# Fitting a nanobody to a helical surface of mixed charge

How can a binder cover leucine and methionine side chains that lie among arginines and an aspartate? Nonpolar groups gain from leaving water, whereas charged groups pay for burial unless they find a partner. A largely helical site on a Myb/SANT-like domain-containing protein from Brassica posed this problem to a nanobody. Nothing was measured in a laboratory: every structure and outcome here was computed.

Target sequence: MGESHQETQDPSQEQKKGSYIQWSPEKNKTLINLLLDAVASGLRGSNCTFSKFTVERRILLTLNRMHRCNKTYQHYSNRTKIMKTKYLNAAELLRFSSGFGWDPTTKRFTASKDVWAEYLKAHPKFKKFRDETFDEFDDLKLIFANPFD

Starting nanobody: QVQLQESGGGLVQAGGSLRLSCAASGHTELLYAMGWFRQAPGKEREFVGAIKLSDGSTSYADSVKDRFTISRDNAKNTVYLEMNNLKPEDTAVYYCAARVVLIGSLSAEELYVYWGQGTQVTVSS

Here is the predicted structure of the unmutated complex.
Amino acid sequence: MGESHQETQDPSQEQKKGSYIQWSPEKNKTLINLLLDAVASGLRGSNCTFSKFTVERRILLTLNRMHRCNKTYQHYSNRTKIMKTKYLNAAELLRFSSGFGWDPTTKRFTASKDVWAEYLKAHPKFKKFRDETFDEFDDLKLIFANPFD
Amino acid sequence: QVQLQESGGGLVQAGGSLRLSCAASGHTELLYAMGWFRQAPGKEREFVGAIKLSDGSTSYADSVKDRFTISRDNAKNTVYLEMNNLKPEDTAVYYCAARVVLIGSLSAEELYVYWGQGTQVTVSS
């Protein structure tokens, strides 16, 4: 009984984008930390997923308490899909493309100007990996990477 | 769901001792740490101490270090706060609290998602 979804706008809440709510940087950081905690606690399944029980009773319960918000399982599912896709794209860059490296100090992917130019002709959606840091990459690797890789 | 029930509060003279208990029921397998917080009249609630249920390690606020001890029974459903050499400034409502994640400081109140109703401890001078 009761609603699992909240439409209430709080001044500290993220702006809506299209038909769904974006997450603030603070809530994203909390989510990542809670996912890392769940991994360290042995709660990640064999296909790199977490049970609905773990998500609702540990991750969302704590996140909603910390931020005084009402994120639902659907909010979690949408957000983690976006995070996992970004991670997998970056992992593909490193694994299957020659001339690329990862610098964990600068949080940037490294390659010569010519290597980037050639790669981005074929993969224009990867421009963000050249232009921006990916601060959470190593954390997302711990969360989403298959342990057999 | 998890329910927490405190007991053992009361009136004690300065220099005396008191033992608080907190019994956890329900989905206690979710719990990674249990702790004690206290709130004196007109003050913010403050951390007293906590115990990790996985390994029994403890953390204490500086104001109670060496006077208070947190322990648990072997069944891991009850946590105790043994308070020795009590002072009038220890007078407060004491709350048992529990959390379902291990990350972060044991003193971080915002990480505790289950709370008892509190038990009064009064230390007379």

Residues are numbered sequentially along each chain, without an antibody numbering scheme. Each design carried two substitutions in the parent, the best nanobody up to that point, and these were carried forward only if predicted binding improved.

## CDR1 and CDR3 against the target helices

The first design changed Tyr32 to Phe in CDR1 and Glu110 to Lys in CDR3. Tyr32 had rested against target Ser41 and Arg58, hydrogen bonding to both, while Glu110 lay against target Met66. Following these substitutions, the complex was predicted to be more stable, and this design became the parent.

Phe32 kept both neighbours without the hydrogen bonds, Lys110 only grazed target Arg65 and Met66, and binder Val101 gained contact with Arg58. The hydroxyl was apparently dispensable, although neither substitution could be credited alone.

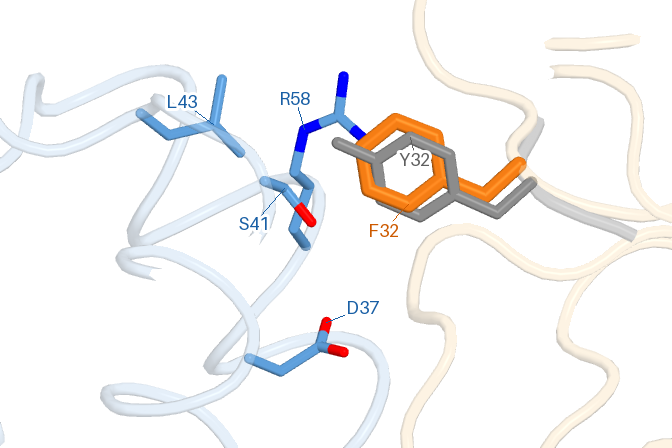
Tyr32 to Phe beside target Ser41 and Arg58, with the old side chain gray, the new one orange and target residues blue. In every panel, a dashed line is a polar contact in that particular model; the text follows the consensus of the predictions, so the two can differ.

Next came Ile103 to Leu and Leu111 to Val, both in CDR3. Ile103 had touched target Asn33 and Asp37, its backbone hydrogen bonding to the latter, and Leu111 had leaned on target Met66. The variant's modelled grip tightened greatly, making it the new parent.

Leu103 kept the old contacts and also reached target Leu34 and Met66. Val111 merely brushed target Thr62 and Met66, and binder Phe32 left target Ser41. Leucine branches farther from the backbone than isoleucine, which may have suited this nonpolar patch, with the shorter valine making room.

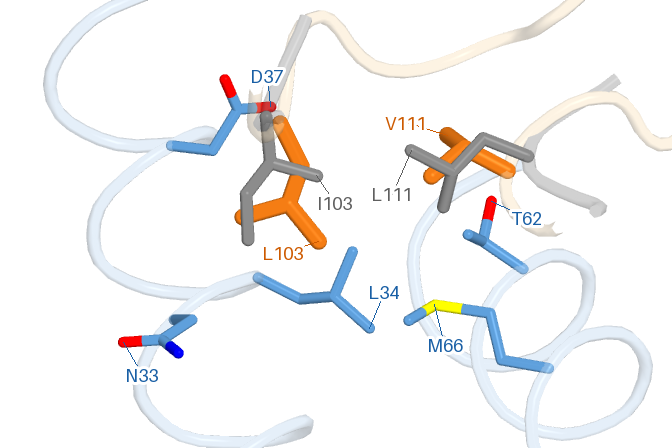
Ile103 to Leu and Leu111 to Val near target Asn33, Leu34, Asp37 and Met66.

Phe32 to Tyr was then paired with Val113 to Thr in CDR3. In the parent, Phe32 contacted target Leu43 and Arg58, and Val113 contacted target Leu61 and Arg65. Owing to this pair, the computed complex weakened sharply. No reliable binding arrangement emerged, so contacts could not explain the loss. Threonine resembles valine in shape, but its hydroxyl may have been costly beside a leucine.

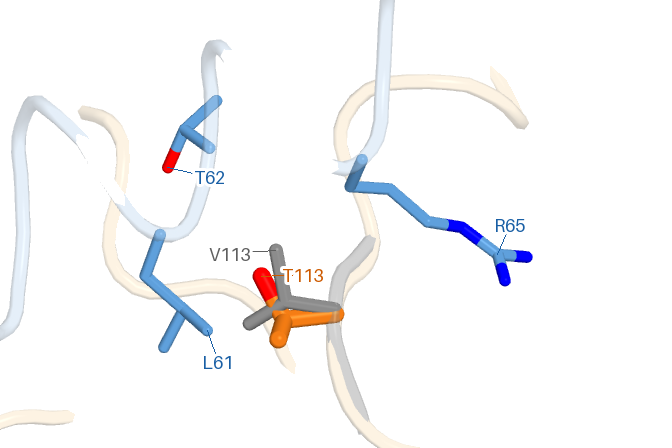
Val113 to Thr, overlaid on the parent's pose, near target Leu61 and Arg65.

## The CDR3 backbone at target Asp37

Another design combined Leu103 to Phe with Tyr112 to Gln. Leu103 had spanned target Asn33, Leu34, Asp37 and Met66, while Tyr112, farther along CDR3, made a backbone hydrogen bond to target Arg65. This nanobody was expected to bind far less tightly. Its position on the target was uncertain, leaving an oversized ring at 103 and a missing ring at 112 as untested explanations.

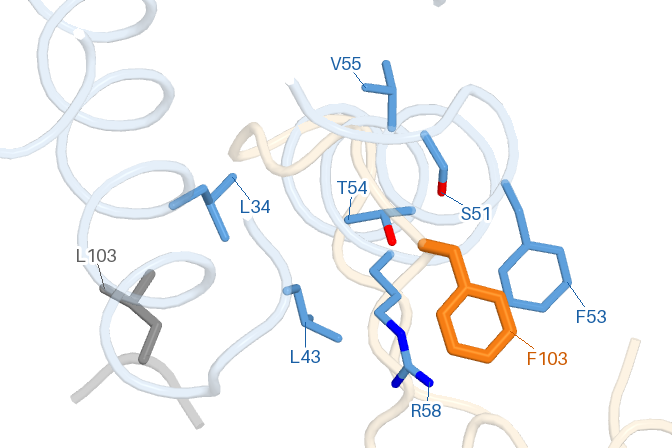
Leu103 to Phe, superimposed on the parent's pose, with target Leu34, Leu43, Phe53 and Arg58.

Leu102 to Ser came with Leu103 to Ile. Both leucines had hydrogen bonded to target Asp37 through their backbones. With these substitutions in place, the binder appeared in the model to underperform the parent.

Ser102 added a hydrogen bond to Asp37, but Ile103 lost its backbone bond there. In CDR1, Leu30 lost its backbone bond to target Arg58, and Phe32 left target Leu43 and Arg58. The new polar contact probably could not repay these losses.

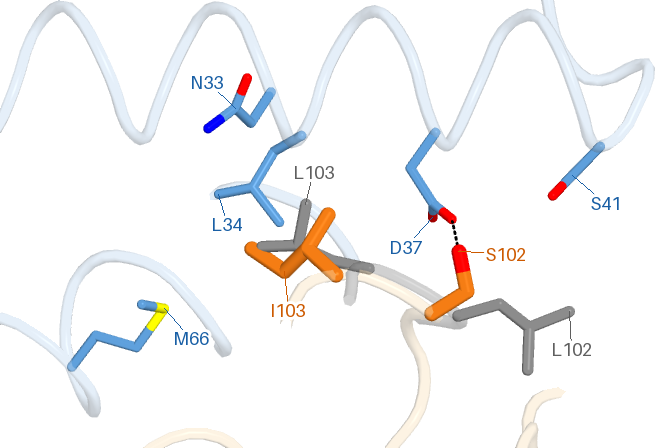
Leu102 to Ser and Leu103 to Ile around target Asn33, Leu34 and Asp37.

The next pair was Phe32 to Leu and Leu102 to Ile, replacing the ring against target Leu43 and Arg58 and a residue whose backbone bonded to target Asp37. The resulting complex was computed to be less stable. Ile102 retained that bond, but Leu32 scarcely reached Arg58, and binder Leu103 no longer pressed against Asp37. Leucine may have been a poor replacement for a flat ring alongside arginine.

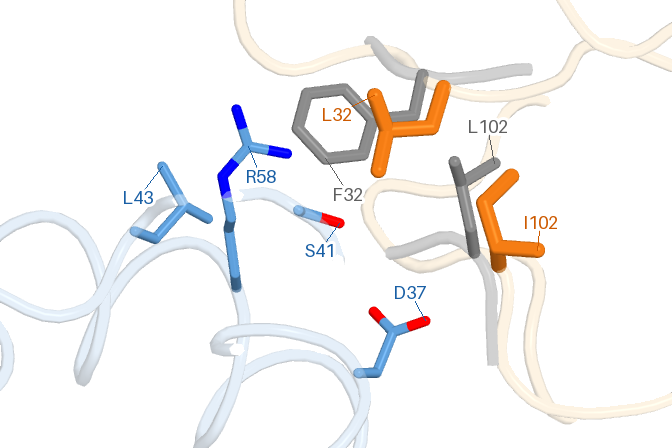
Phe32 to Leu and Leu102 to Ile with target Asp37, Leu43 and Arg58.

Leu102 to Glu and Val113 to Asp altered the residues facing target Asp37 and target Leu61 and Arg65, respectively. The predicted grip loosened severely, and the nanobody could not be placed with confidence. Glu102 may have repelled Asp37, while Asp113 may have lost more beside the leucine than a nearby arginine could return.

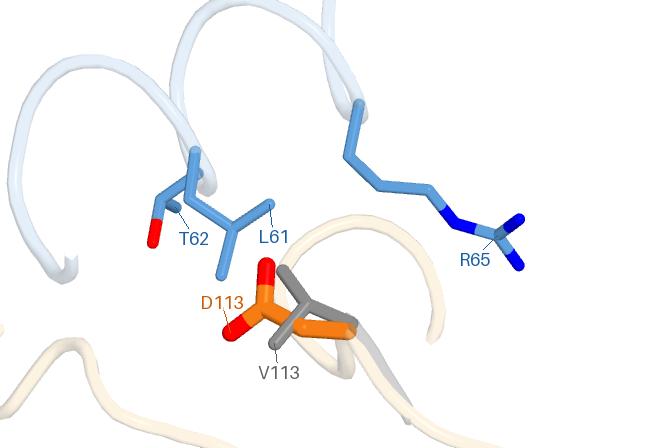
Val113 to Asp, laid onto the parent's pose, beside target Leu61, Thr62 and Arg65.

## Both loops around target Arg58

Leu30 to Ile was tried with Lys110 to Ile. Leu30 had nestled against target Phe53, Arg57 and Arg58, with a backbone bond to Arg58, and in this parent Lys110 rested on target Met66. With this pair, the modelled complex weakened.

Ile110 still touched Met66, but Ile30 lost Arg57. Binder Phe32 regained target Ser41, while binder Leu103 eased away from target Asp37. Branching nearer the backbone may have shortened the reach of position 30.

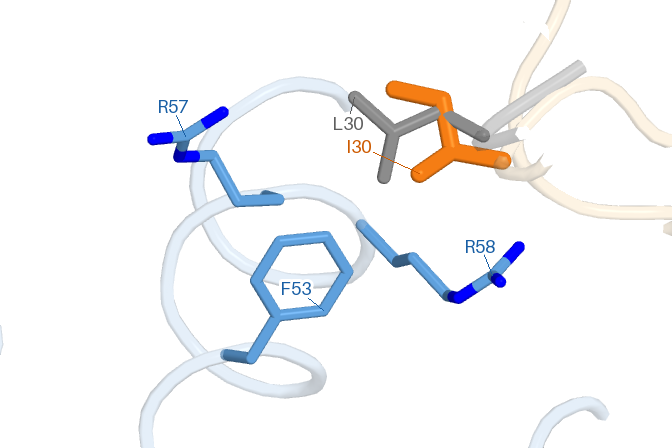
Leu30 to Ile beside target Phe53, Arg57 and Arg58.

Leu102 to Asp and Tyr112 to Leu changed residues whose backbones had bonded to target Asp37 and Arg65, respectively. The binder was predicted to hold the target much less tightly. There was no dependable structure to inspect, though repulsion between Asp102 and target Asp37 was a plausible contributor.

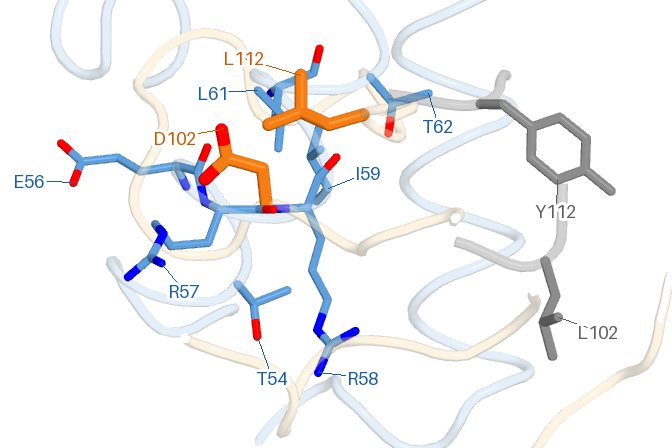
Leu102 to Asp and Tyr112 to Leu, overlaid on the parent's pose, with target Arg57, Arg58 and Leu61.

Phe32 to Tyr returned alongside Val100 to Thr in CDR3. Both original residues had touched target Arg58, with Val100 also bonding to it through the backbone. The variant appeared, by prediction, to fall short of the parent.

Thr100 kept those contacts and added a hydrogen bond to the backbone of target Arg57. Tyr32 traded target Leu43 for Ser41, and binder Leu103 lost its packing against target Asp37. The added bond perhaps failed to cover the cost of taking hydroxyls out of water.

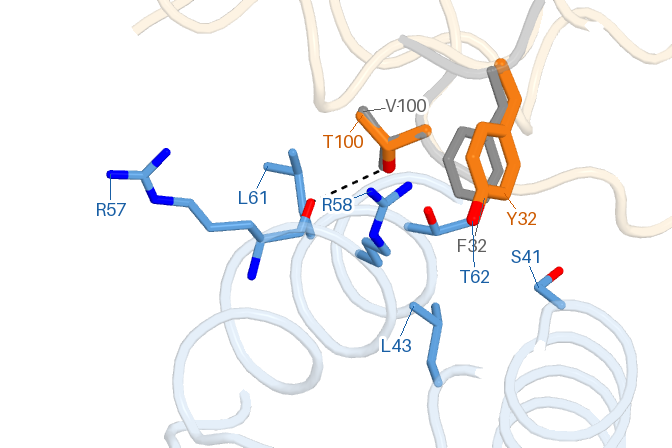
Val100 to Thr and Phe32 to Tyr among target Ser41, Leu43, Arg57 and Arg58.

Leu30 to Ile was next joined to Leu102 to Asp, altering the contact with target Phe53, Arg57 and Arg58 and the residue bonded to target Asp37. The predicted complex was much less stable.

Ile30 retained only Phe53, and binder Phe32 lost target Leu43 and Arg58. Asp102 kept its backbone bond and binder Val101 gained contact with Asp37, but binder Leu103 lost its bond there. An acid near Asp37 may have compounded a poorer CDR1 fit.

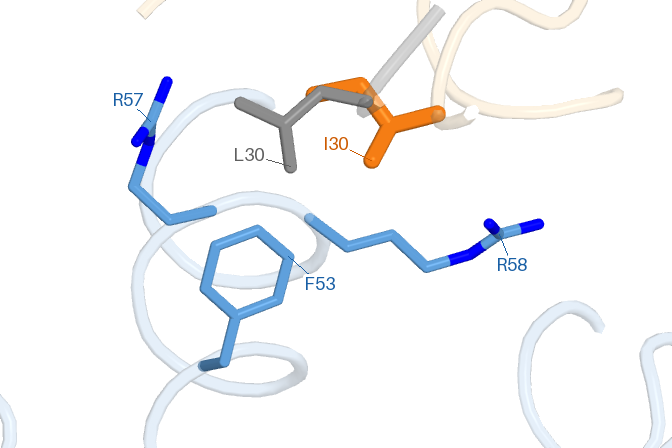
Leu30 to Ile facing target Phe53, Arg57 and Arg58.

Leu30 to Ser and Tyr112 to Trp shrank that same CDR1 side chain and enlarged the residue bonded to target Arg65. The computed grip loosened markedly. Both backbone bonds survived and binder Phe32 picked up target Ser41, yet Ser30 lay against only target Phe53. Serine was probably too small to cover the nonpolar stems of target Arg57 and Arg58, though tryptophan may have contributed to the loss.

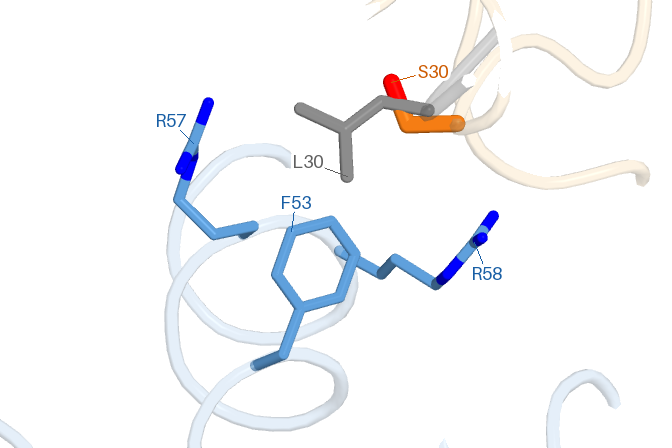
Leu30 to Ser near target Phe53, Arg57 and Arg58.

Phe32 to Tyr and Leu102 to Ala revisited the ring at target Leu43 and Arg58 and the backbone link to target Asp37. Owing to these substitutions, the complex was predicted to weaken. Ala102 preserved its bond, but Tyr32 found no consistent partner. Binder Leu30 lost its bond to Arg58, and binder Leu103 its packing against Asp37, suggesting that both loops had shifted.

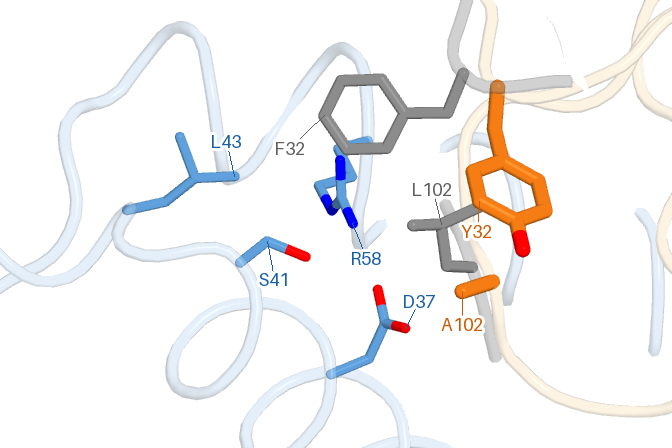
Leu102 to Ala and Phe32 to Tyr with target Asp37, Leu43 and Arg58.

Phe32 to Leu was then combined with Val101 to Ile. Phe32 had met target Leu43 and Arg58, and Val101 sat among target Leu34, Arg58 and Thr62. This design was expected to bind far less tightly. Ile101 additionally reached target Asp37, but Leu32 only skimmed Arg58, and binder Leu103 lost target Met66. The extra carbon at 101 may have displaced Leu103.

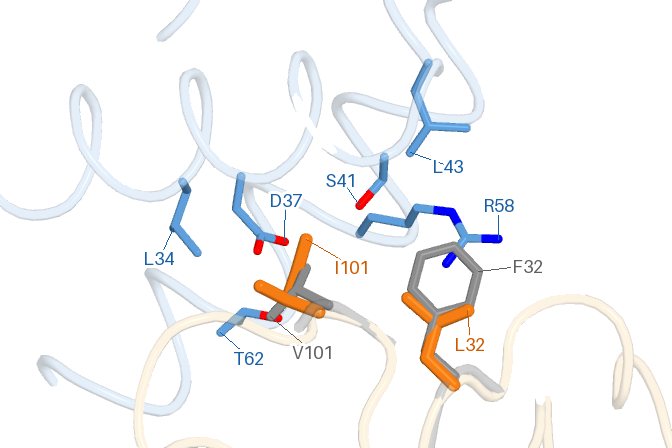
Val101 to Ile and Phe32 to Leu amid target Leu34, Asp37, Arg58 and Thr62.

## The end of CDR3 at target Leu61 and Arg65

Val100 to Thr and Tyr112 to Glu changed residues with backbone bonds to target Arg58 and Arg65, respectively. With both in place, the modelled binder appeared to trail the parent by a wide margin. No trustworthy pose was available to show why, but offering an acid to an arginine-rich helix evidently did not guarantee a gain.

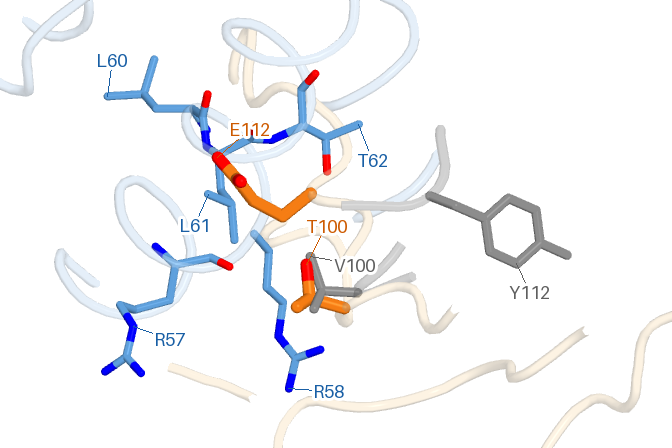
Val100 to Thr and Tyr112 to Glu, superimposed on the parent's pose, near target Arg58, Leu61 and Thr62.

Phe32 to Met and Tyr112 to Phe replaced the ring against target Leu43 and Arg58 and removed a hydroxyl from the residue bonded to target Arg65. The complex was predicted to be about equally stable, and the parent was retained. Phe112 kept the backbone bond, while Met32 lightly touched target Ser41, Leu43 and Arg58. The hydroxyl at 112 seemed unnecessary, but the contacts did not explain why methionine was tolerated.

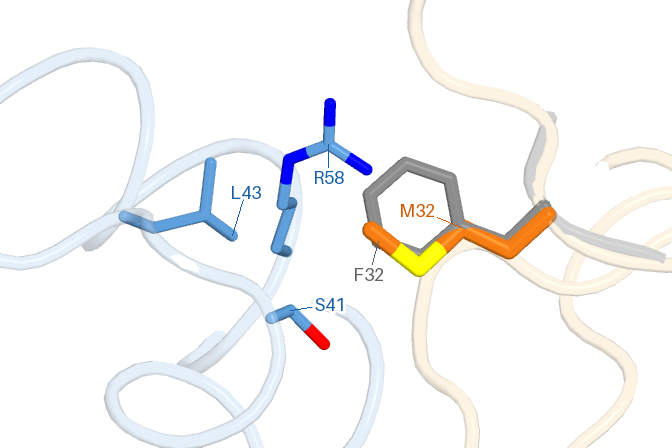
Phe32 to Met beside target Ser41, Leu43 and Arg58.

Val113 to Glu was paired with Tyr114 to Phe. Both original residues had covered target Leu61, and Val113 also touched target Arg65. The variant's predicted grip loosened greatly, with no credible placement on the target. A charge beside Leu61 seemed a likelier cause than the missing hydroxyl, although the two were not separated.

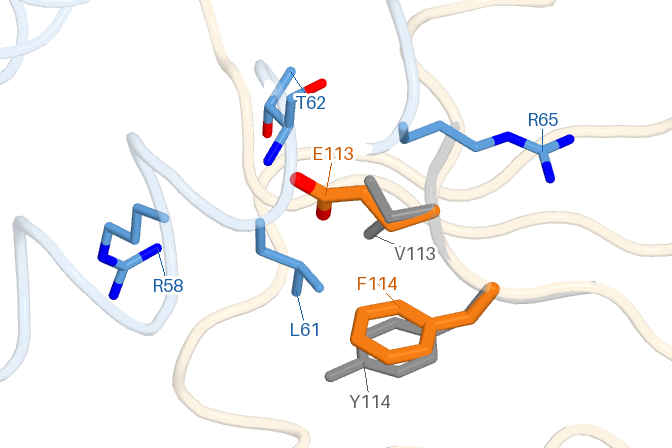
Val113 to Glu and Tyr114 to Phe, laid onto the parent's pose, with target Leu61 and Arg65.

## The interface as a whole

The best design was the second, carrying Tyr32 to Phe, Ile103 to Leu, Glu110 to Lys and Leu111 to Val. It was predicted to bind far better than the starting nanobody, through a confidently modelled interface.

Final nanobody: QVQLQESGGGLVQAGGSLRLSCAASGHTELLFAMGWFRQAPGKEREFVGAIKLSDGSTSYADSVKDRFTISRDNAKNTVYLEMNNLKPEDTAVYYCAARVVLLGSLSAEKVYVYWGQGTQVTVSS

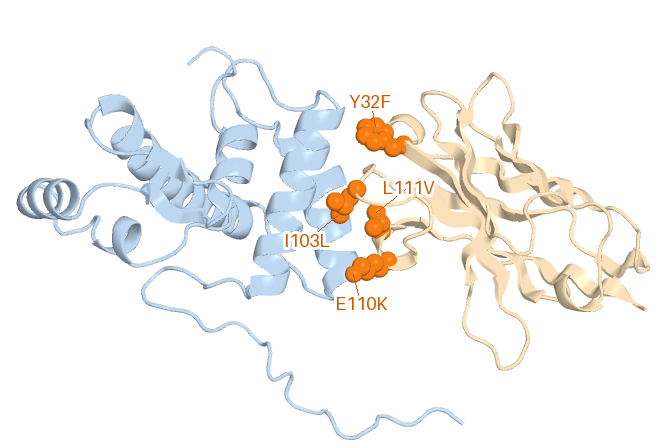
The final complex, with the target pale blue, the binder pale orange and the substituted side chains as orange spheres.

The predictions favored nonpolar side chains for covering this surface, with backbone hydrogen bonds engaging its charges: binder positions 30 and 100 to target Arg58, 102 and 103 to Asp37, and 112 to Arg65. Because substitutions came in pairs, preferences at single positions remained inferences.

In CDR1, the favored residues were leucine at 30 and phenylalanine, or possibly methionine, at 32. In CDR3, they were valines at 100 and 101, leucine at 102, and a leucine at 103 reaching target Leu34 and Met66, accompanied by valine at 111. Tyrosine or phenylalanine suited 112, while Val113 and Tyr114 covered target Leu61. The predictions disfavored designs with acids at 102, 112 or 113, extra bulk at 101 or 103, or small polar side chains in place of nonpolar ones, even where these added a hydrogen bond.